# Designing a minibinder against a heavy metal-binding domain protein

The target is a heavy metal-binding domain-containing protein from Methanomassiliicoccales, possibly just one domain of it. The site combines strands, the end of a helix and nearby loops, and faces the strands of an 85-residue minibinder.

Target sequence: MIVTTTKEVPGRNYMIIGIAKGTGGGEERKKSVSEYCDEAISDLEDCARQMYADAVVAVSFSVTETGGEKHRRCQVLAYGTAVSFLDR

Starting binder: GRRRALLLMLNEDTGEQLQLEADLDDPDFEPSVPDGADMVGTVAVKLVVRDEDGDTEPYFATIRARSAADTRRAALDLVREARAQ

All structures here are models, and every effect on binding is predicted from them rather than measured. Each trial edits the working design, the best binder so far, and is compared with it. Residues belong to the binder unless marked as the target's.

## The binder's strands

Trial 1. Is Leu10→Gly + Lys46→Gln + Arg50→Glu predicted to help, hurt or be neutral?

Result: It hurts badly, leaving no reliable pose. In the starting design, strand residue Leu10 rests on target Met15 and Leu86. Lys46, on the third strand, forms a salt bridge with target Asp54 and hydrogen bonds to target Ser84 and the Phe85 backbone. Nearby Arg50 lies against target Gln50 and Tyr52 and bonds to the target's Arg49 backbone. Losing a hydrophobic side chain, neutralizing a charge or reversing another could each contribute.

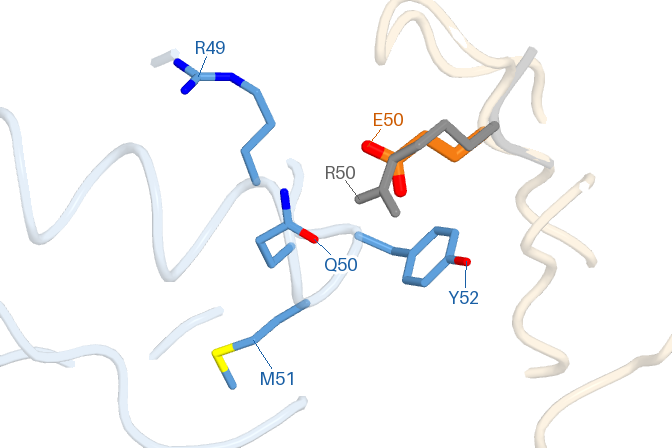
Arg50→Glu laid onto the earlier pose, with the old side chain gray, the new one orange, and target Arg49, Gln50, Met51 and Tyr52 blue. Dashes in these pictures mark polar contacts in a single prediction; some don't hold up in repeat predictions, and the text doesn't count them.

Trial 2. Does Gln17→Phe + Leu18→Val + Lys46→Leu raise predicted binding?

Result: It doesn't; it lowers it sharply. On the second strand, Gln17 contacts target Met15 and bonds to the target's Ile16 backbone, while Leu18 only grazes that methionine. The variant has no dependable pose, but leucine cannot supply Lys46's salt bridge, a plausible cause.

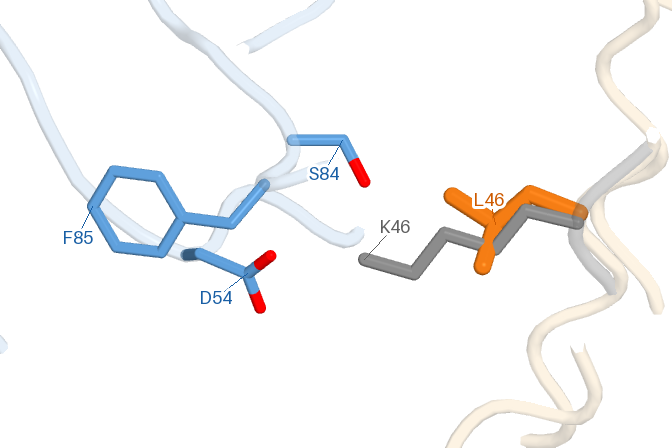
Lys46→Leu on the earlier pose, with target Asp54, Ser84 and Phe85.

Trial 3. Would you expect Leu8→Lys + Gln19→Glu + Val48→Asn to bind more tightly or more loosely?

Result: Far more loosely, the prediction says, with no settled pose. Leu8 normally meets target Met15, Gln19 touches target Ile17 and bonds to its backbone, and Val48 meets target Tyr52. Charged and polar replacements probably suit these largely hydrophobic partners poorly.

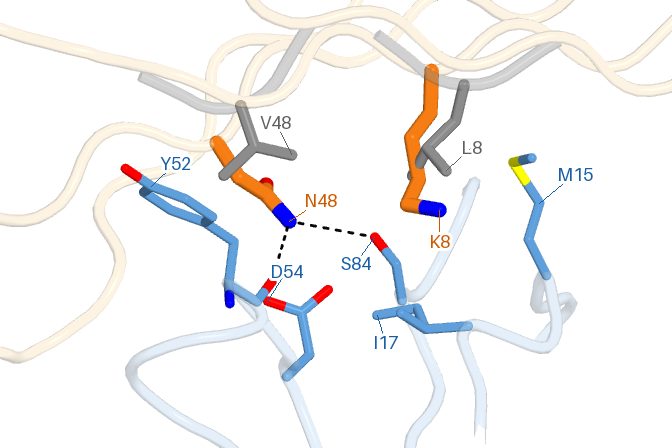
Leu8→Lys + Val48→Asn, with target Met15, Ile17 and Tyr52.

Trial 4. How does Phe60→Leu bind compared with the working design?

Result: About equally, as modelled, and it is not kept. From the fourth strand, Phe60 spans target Leu86, Asp87 and Arg88; leucine reaches only Asp87. The ring's broader contact seems to add little here.

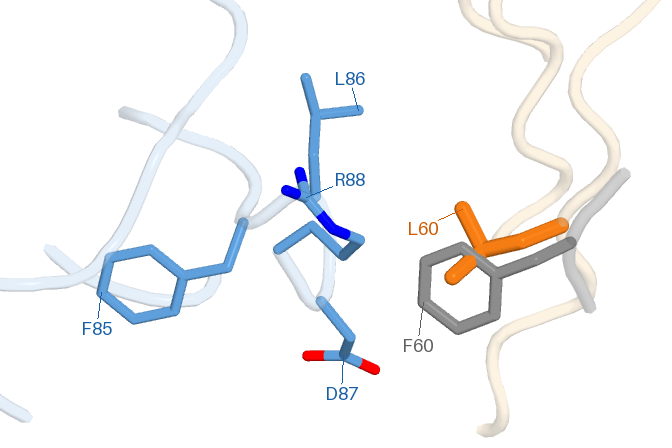
Phe60→Leu, with target Leu86, Asp87 and Arg88.

Trial 5. How would you rate Lys46→Pro: helpful, harmful or neutral?

Result: Very harmful in the prediction, which finds no convincing pose. This lone edit shows that position 46 is sensitive. Proline cannot reproduce lysine's bonds to target Asp54, Ser84 and Phe85, though it may also distort the strand.

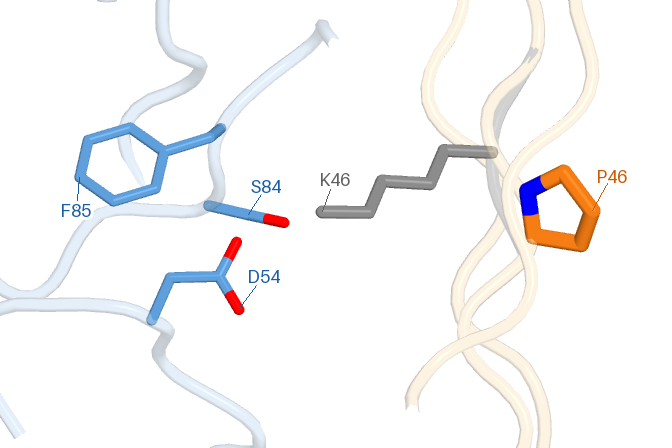
Lys46→Pro on the earlier pose, with target Asp54, Ser84 and Phe85.

Trial 6. Does Leu10→Ile + Val48→Tyr + Phe60→Lys strengthen modelled binding?

Result: It doesn't; binding falls steeply and the pose becomes uncertain. Isoleucine changes the shape facing target Met15 and Leu86, tyrosine may crowd target Tyr52, and lysine puts positive charge where Phe60 meets target Arg88. Their effects cannot be separated.

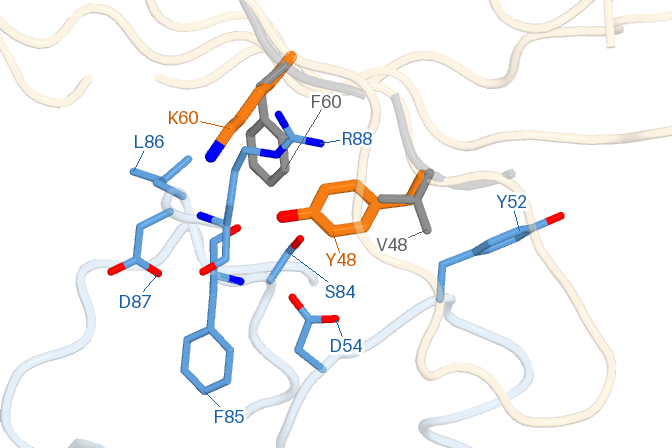
Phe60→Lys + Val48→Tyr on the earlier pose, with target Tyr52, Leu86 and Arg88.

## The binding face and its surroundings

Trial 7. Is Thr71→Ser predicted to bind more tightly or more loosely?

Result: More tightly, and it enters the working design. Position 71, in the second helix, has no lasting target contact with either side chain. Elsewhere, Gln17 loses its bond to the target's Ile16 backbone, and Gln19 loses its hold on target Ile17. The contacts do not explain the gain.

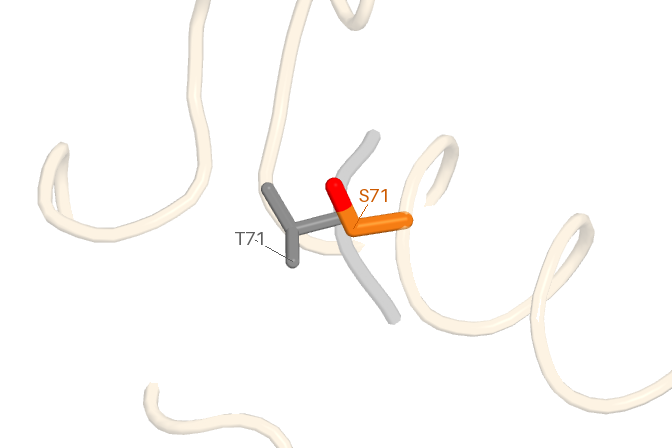
Thr71→Ser, with no target residue close enough to draw.

Trial 8. How does Leu6→Asp + Gln17→Ser + Arg64→Asp compare with the working design?

Result: It is predicted to bind more tightly, and all three edits carry forward. On the first strand, Leu6 lies against target Ile17 and Tyr52, whereas aspartate only brushes Tyr52. Ser17 still meets target Met15, and position 64 remains without steady contact.

Elsewhere, Glu12 gains a hydrogen bond to target Asn13, Asp51's backbone bonds to target Tyr52, and Ala44 reaches target Leu86. Leu10 leaves that leucine, and Arg50 releases the target's Arg49 backbone. The interface seems to resettle, with no single edit clearly responsible.

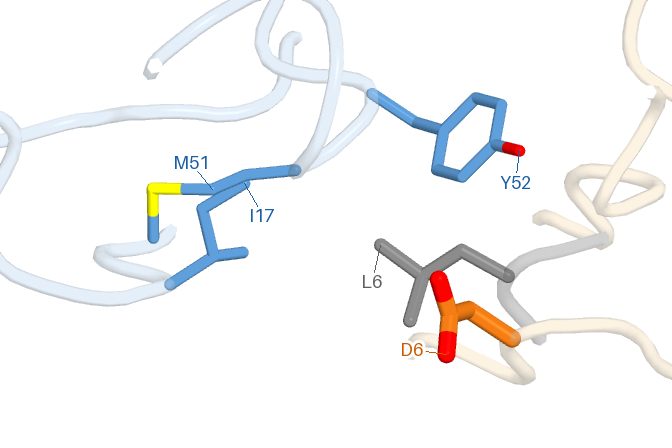
Leu6→Asp, with target Ile17, Met51 and Tyr52.

Trial 9. Does Ser17→Lys + Gln19→Asn + Lys46→Phe help, hurt or change nothing?

Result: It hurts predicted binding greatly, and no firm pose emerges. Ser17 and Gln19 both adjoin target Met15 in the working design, while Lys46 touches target Leu86 besides making its polar bonds. Phenylalanine could offer packing but cannot pair with target Asp54, which may be the main cost.

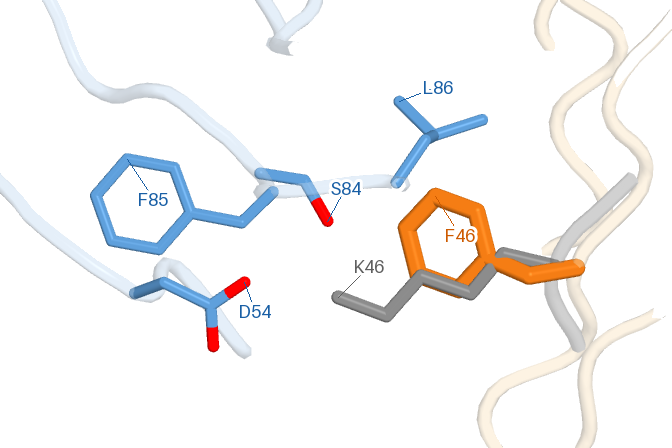
Lys46→Phe on the earlier pose, with target Asp54, Ser84, Phe85 and Leu86.

Trial 10. Does Asp6→Leu + Gly36→Gln + Arg50→Met raise predicted binding?

Result: It does, and this becomes the working design. The restored Leu6 sits against target Tyr52, which aspartate only skimmed. Met50 covers target Gln50 and Tyr52, where arginine reached just the tyrosine. Loop position 36 has no steady contact before or after.

Leu10 also regains target Met15 and Leu86, and Glu21 hydrogen-bonds to target Tyr52 as Asp51's backbone lets go. More hydrophobic cover around the tyrosine ring may explain the gain, though no edit is isolated.

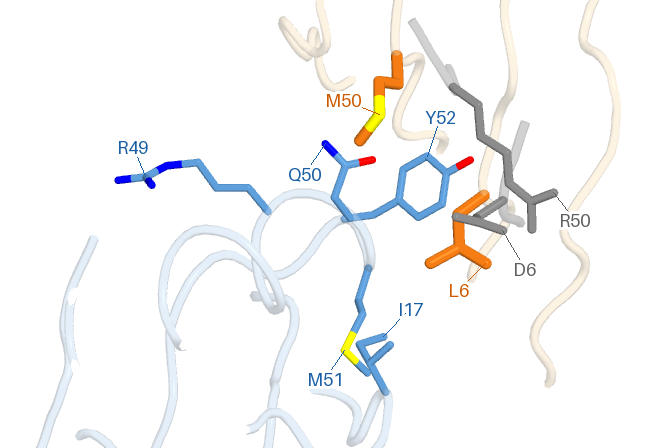
Arg50→Met + Asp6→Leu, with target Ile17, Gln50 and Tyr52.

## Side chains facing target Met15, Tyr52 and Leu86

Trial 11. Would Leu10→Ile + Val48→Tyr + Met50→Val bind more tightly or more loosely?

Result: Much more loosely by prediction, without a trustworthy pose. The first two edits also appear in trial 6, suggesting that at least one fits poorly, whether at target Met15 and Leu86 or at target Tyr52. Valine also lacks Met50's reach across target Gln50 and Tyr52.

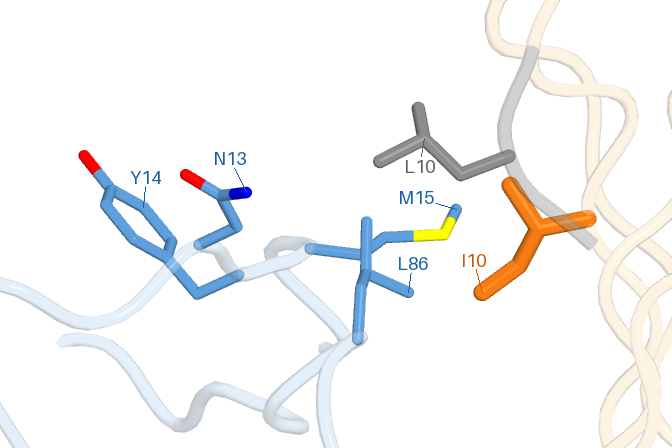
Leu10→Ile, with target Asn13, Met15 and Leu86.

Trial 12. How does Arg4→Phe + Lys46→Ser + Phe60→Gln bind relative to the working design?

Result: Far more weakly in the model, which cannot place it reliably. Arg4, on the first strand, hardly reaches target Tyr52, and Phe60 lies on target Leu86 and Arg88. The likeliest problem is serine: although polar, it lacks Lys46's length and charge for pairing with target Asp54.

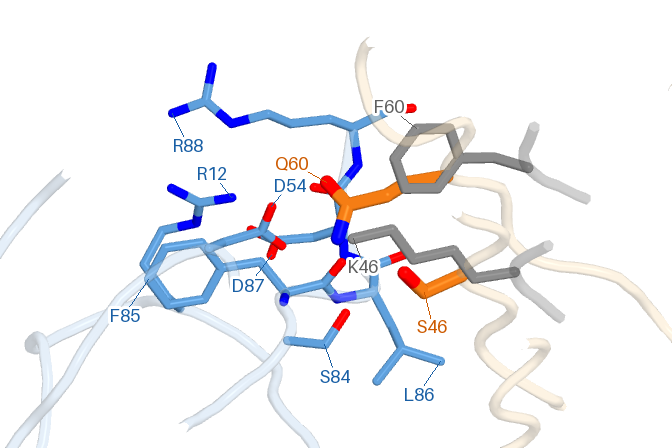
Lys46→Ser + Phe60→Gln on the earlier pose, with target Asp54, Ser84, Leu86 and Arg88.

Trial 13. Is Leu8→Val + Leu18→Phe + Phe60→Trp helpful, harmful or neutral?

Result: Strongly harmful to computed binding. Leu8 spans target Met15, Ile17 and Leu86, but valine retains only Met15. Phe18 stays marginal, and Trp60 keeps phenylalanine's partners. Leu10 loses target Met15 and Glu12 loses target Asn13, while Leu6 gains target Ile17 and Met50 gains target Arg49. Underfilling position 8 is a plausible cause.

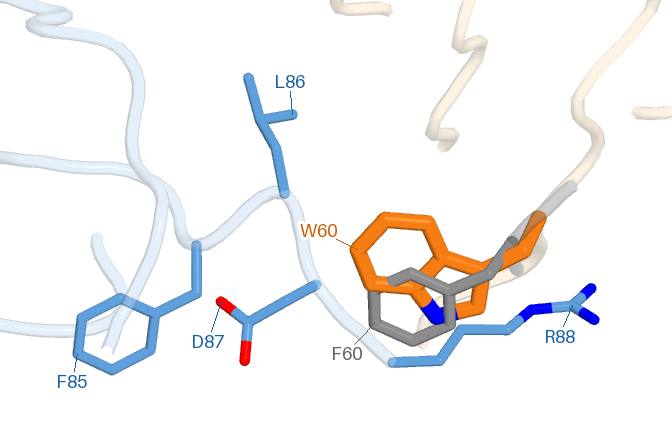
Phe60→Trp, with target Leu86, Asp87 and Arg88.

Trial 14. Does Leu8→Phe improve predicted binding?

Result: It doesn't; it lowers it. The ring keeps target Met15 and Ile17 and trades target Leu86 for Tyr52 and Ser84. Meanwhile, Leu10 loses target Met15, and Glu21 loses its packing and hydrogen bond with target Tyr52. The extra bulk seems to displace useful neighbors, so a wider reach need not mean a better fit.

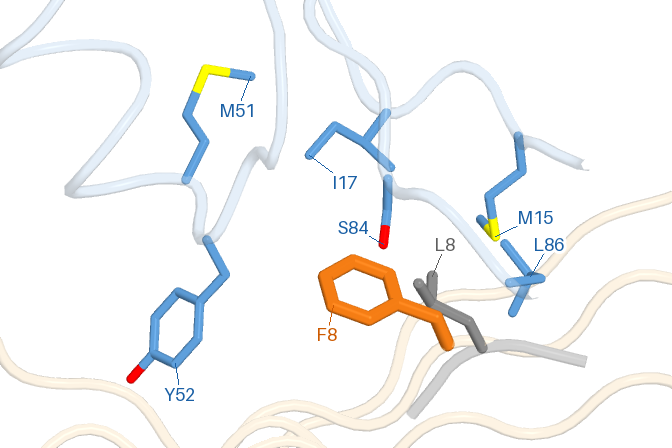
Leu8→Phe, with target Met15, Ile17, Tyr52, Ser84 and Leu86.

## Polar contacts and neighboring packing

Trial 15. Do you expect tighter or looser binding from Glu12→Ile + Lys46→Gly + Met50→Ile?

Result: Much looser binding is predicted, with the pose unresolved. Isoleucine's side chain cannot make loop residue Glu12's hydrogen bond to target Asn13, and glycine removes the lysine that engages target Asp54. A branched residue at 50 may also fit target Tyr52 less well than flexible methionine.

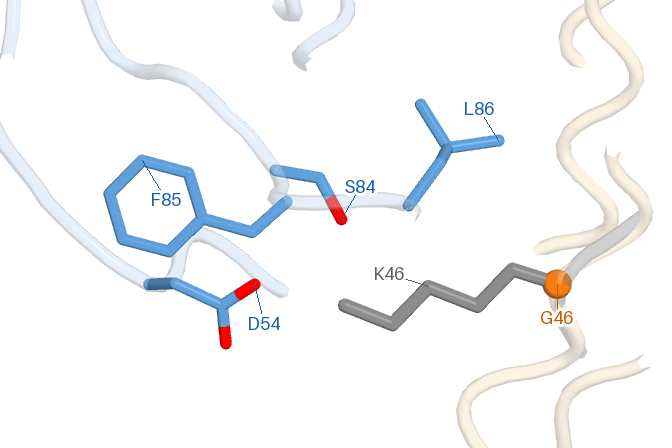
Lys46→Gly on the earlier pose, with target Asp54, Ser84, Phe85 and Leu86.

Trial 16. How does Leu6→Phe + Lys46→Gly + Phe60→Arg compare with the working design?

Result: It is predicted to bind far more weakly, with no clear pose. Phenylalanine adds bulk where Leu6 meets target Tyr52, and Arg60 could repel target Arg88. Losing Lys46's salt bridge may be enough on its own.

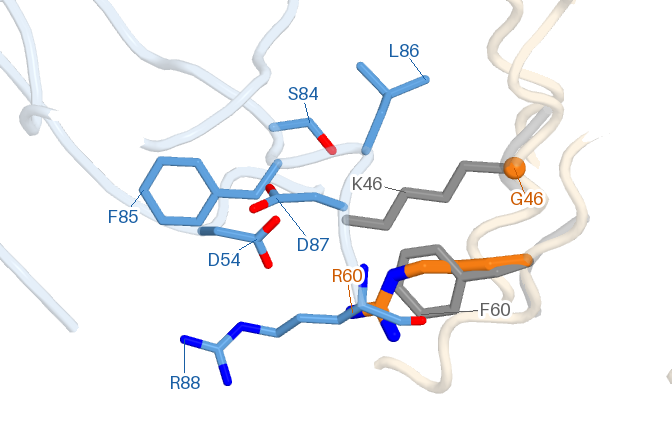
Phe60→Arg + Lys46→Gly on the earlier pose, with target Asp54, Leu86 and Arg88.

Trial 17. Does Leu6→Val + Glu12→Arg + Glu21→Tyr help, hurt or make no difference?

Result: It hurts modelled binding severely. Val6 and Tyr21, on the second strand, still touch target Tyr52, but Glu21's hydrogen bond to it disappears. Arg12 only grazes target Asn13, which glutamate bonded. Leu10 loses target Met15 and Met50 loses target Gln50. These losses apparently outweigh Gln19's new bond to the target's Ile17 backbone and Phe60's contact with target Asp87.

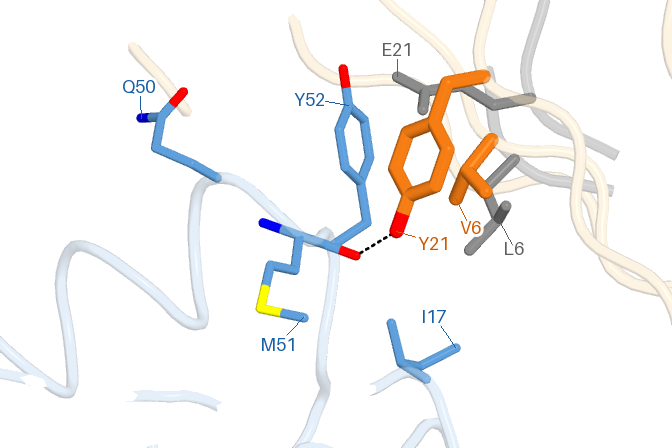
Glu21→Tyr + Leu6→Val, with target Ile17, Gln50 and Tyr52.

Trial 18. Does Ser17→Pro + Ala44→Pro + Val48→Ile raise predicted binding?

Result: It doesn't; it lowers it greatly. Each position keeps its partner: target Met15, a faint touch on target Leu86, and target Tyr52, respectively. However, Glu21 leaves target Tyr52 and Met50 leaves target Gln50, while Phe60 gains target Asp87. Prolines lack the backbone NH used in strand pairing, so they may warp the binding face.

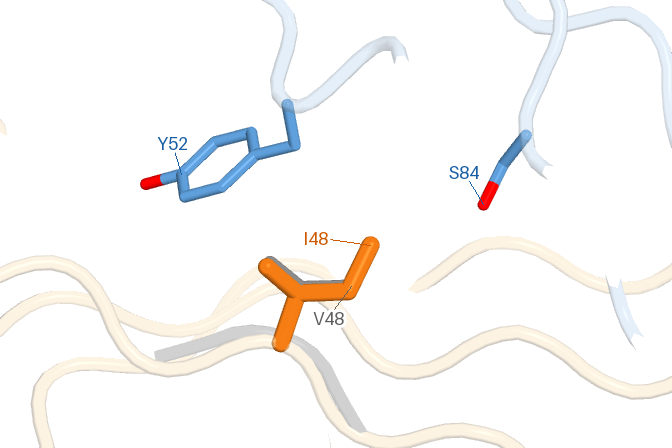
Val48→Ile, with target Tyr52 and Ser84.

## What this target wants

The best design comes from trial 10 and carries Gln17→Ser + Gly36→Gln + Arg50→Met + Arg64→Asp + Thr71→Ser. It is predicted to bind far better than the start, with a confidently modelled interface.

Final binder: GRRRALLLMLNEDTGESLQLEADLDDPDFEPSVPDQADMVGTVAVKLVVMDEDGDTEPYFATIDARSAADSRRAALDLVREARAQ

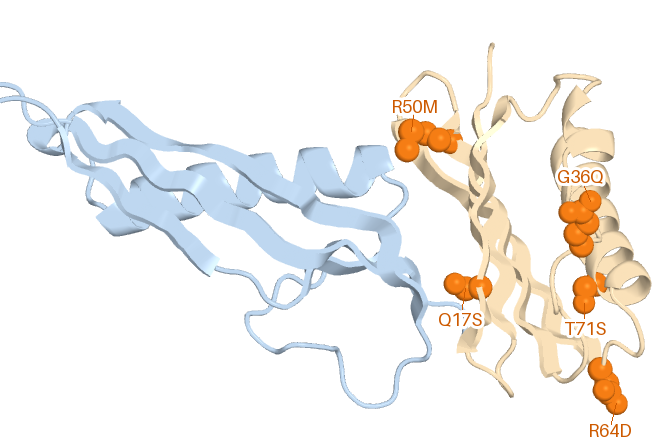
The whole final complex, with the target pale blue, the binder pale orange and side chains that differ from the start as orange spheres.

The predictions favor lysine at 46, bridging to target Asp54 and bonding to target Ser84 and the Phe85 backbone. Every variant replacing it fares far worse, although only proline is tested alone. They also favor medium-sized hydrophobic side chains: Leu8 and Leu10 against target Met15 and Leu86, with Leu8 reaching target Ile17, and Leu6, Val48 and Met50 around target Tyr52.

The preferred design adds hydrogen bonds from Glu12 to target Asn13, Glu21 to target Tyr52 and Gln19 to the target's Ile16 backbone, though none is tested separately. Position 60 accepts leucine as well as phenylalanine in the starting design.

The models argue against losing the charge at 46, enlarging Leu8 or putting proline in the strands. With less certainty, since these edits come in groups, they also discourage shrinking Leu8, placing polar residues at 8 or 48, and adding bulk at 48.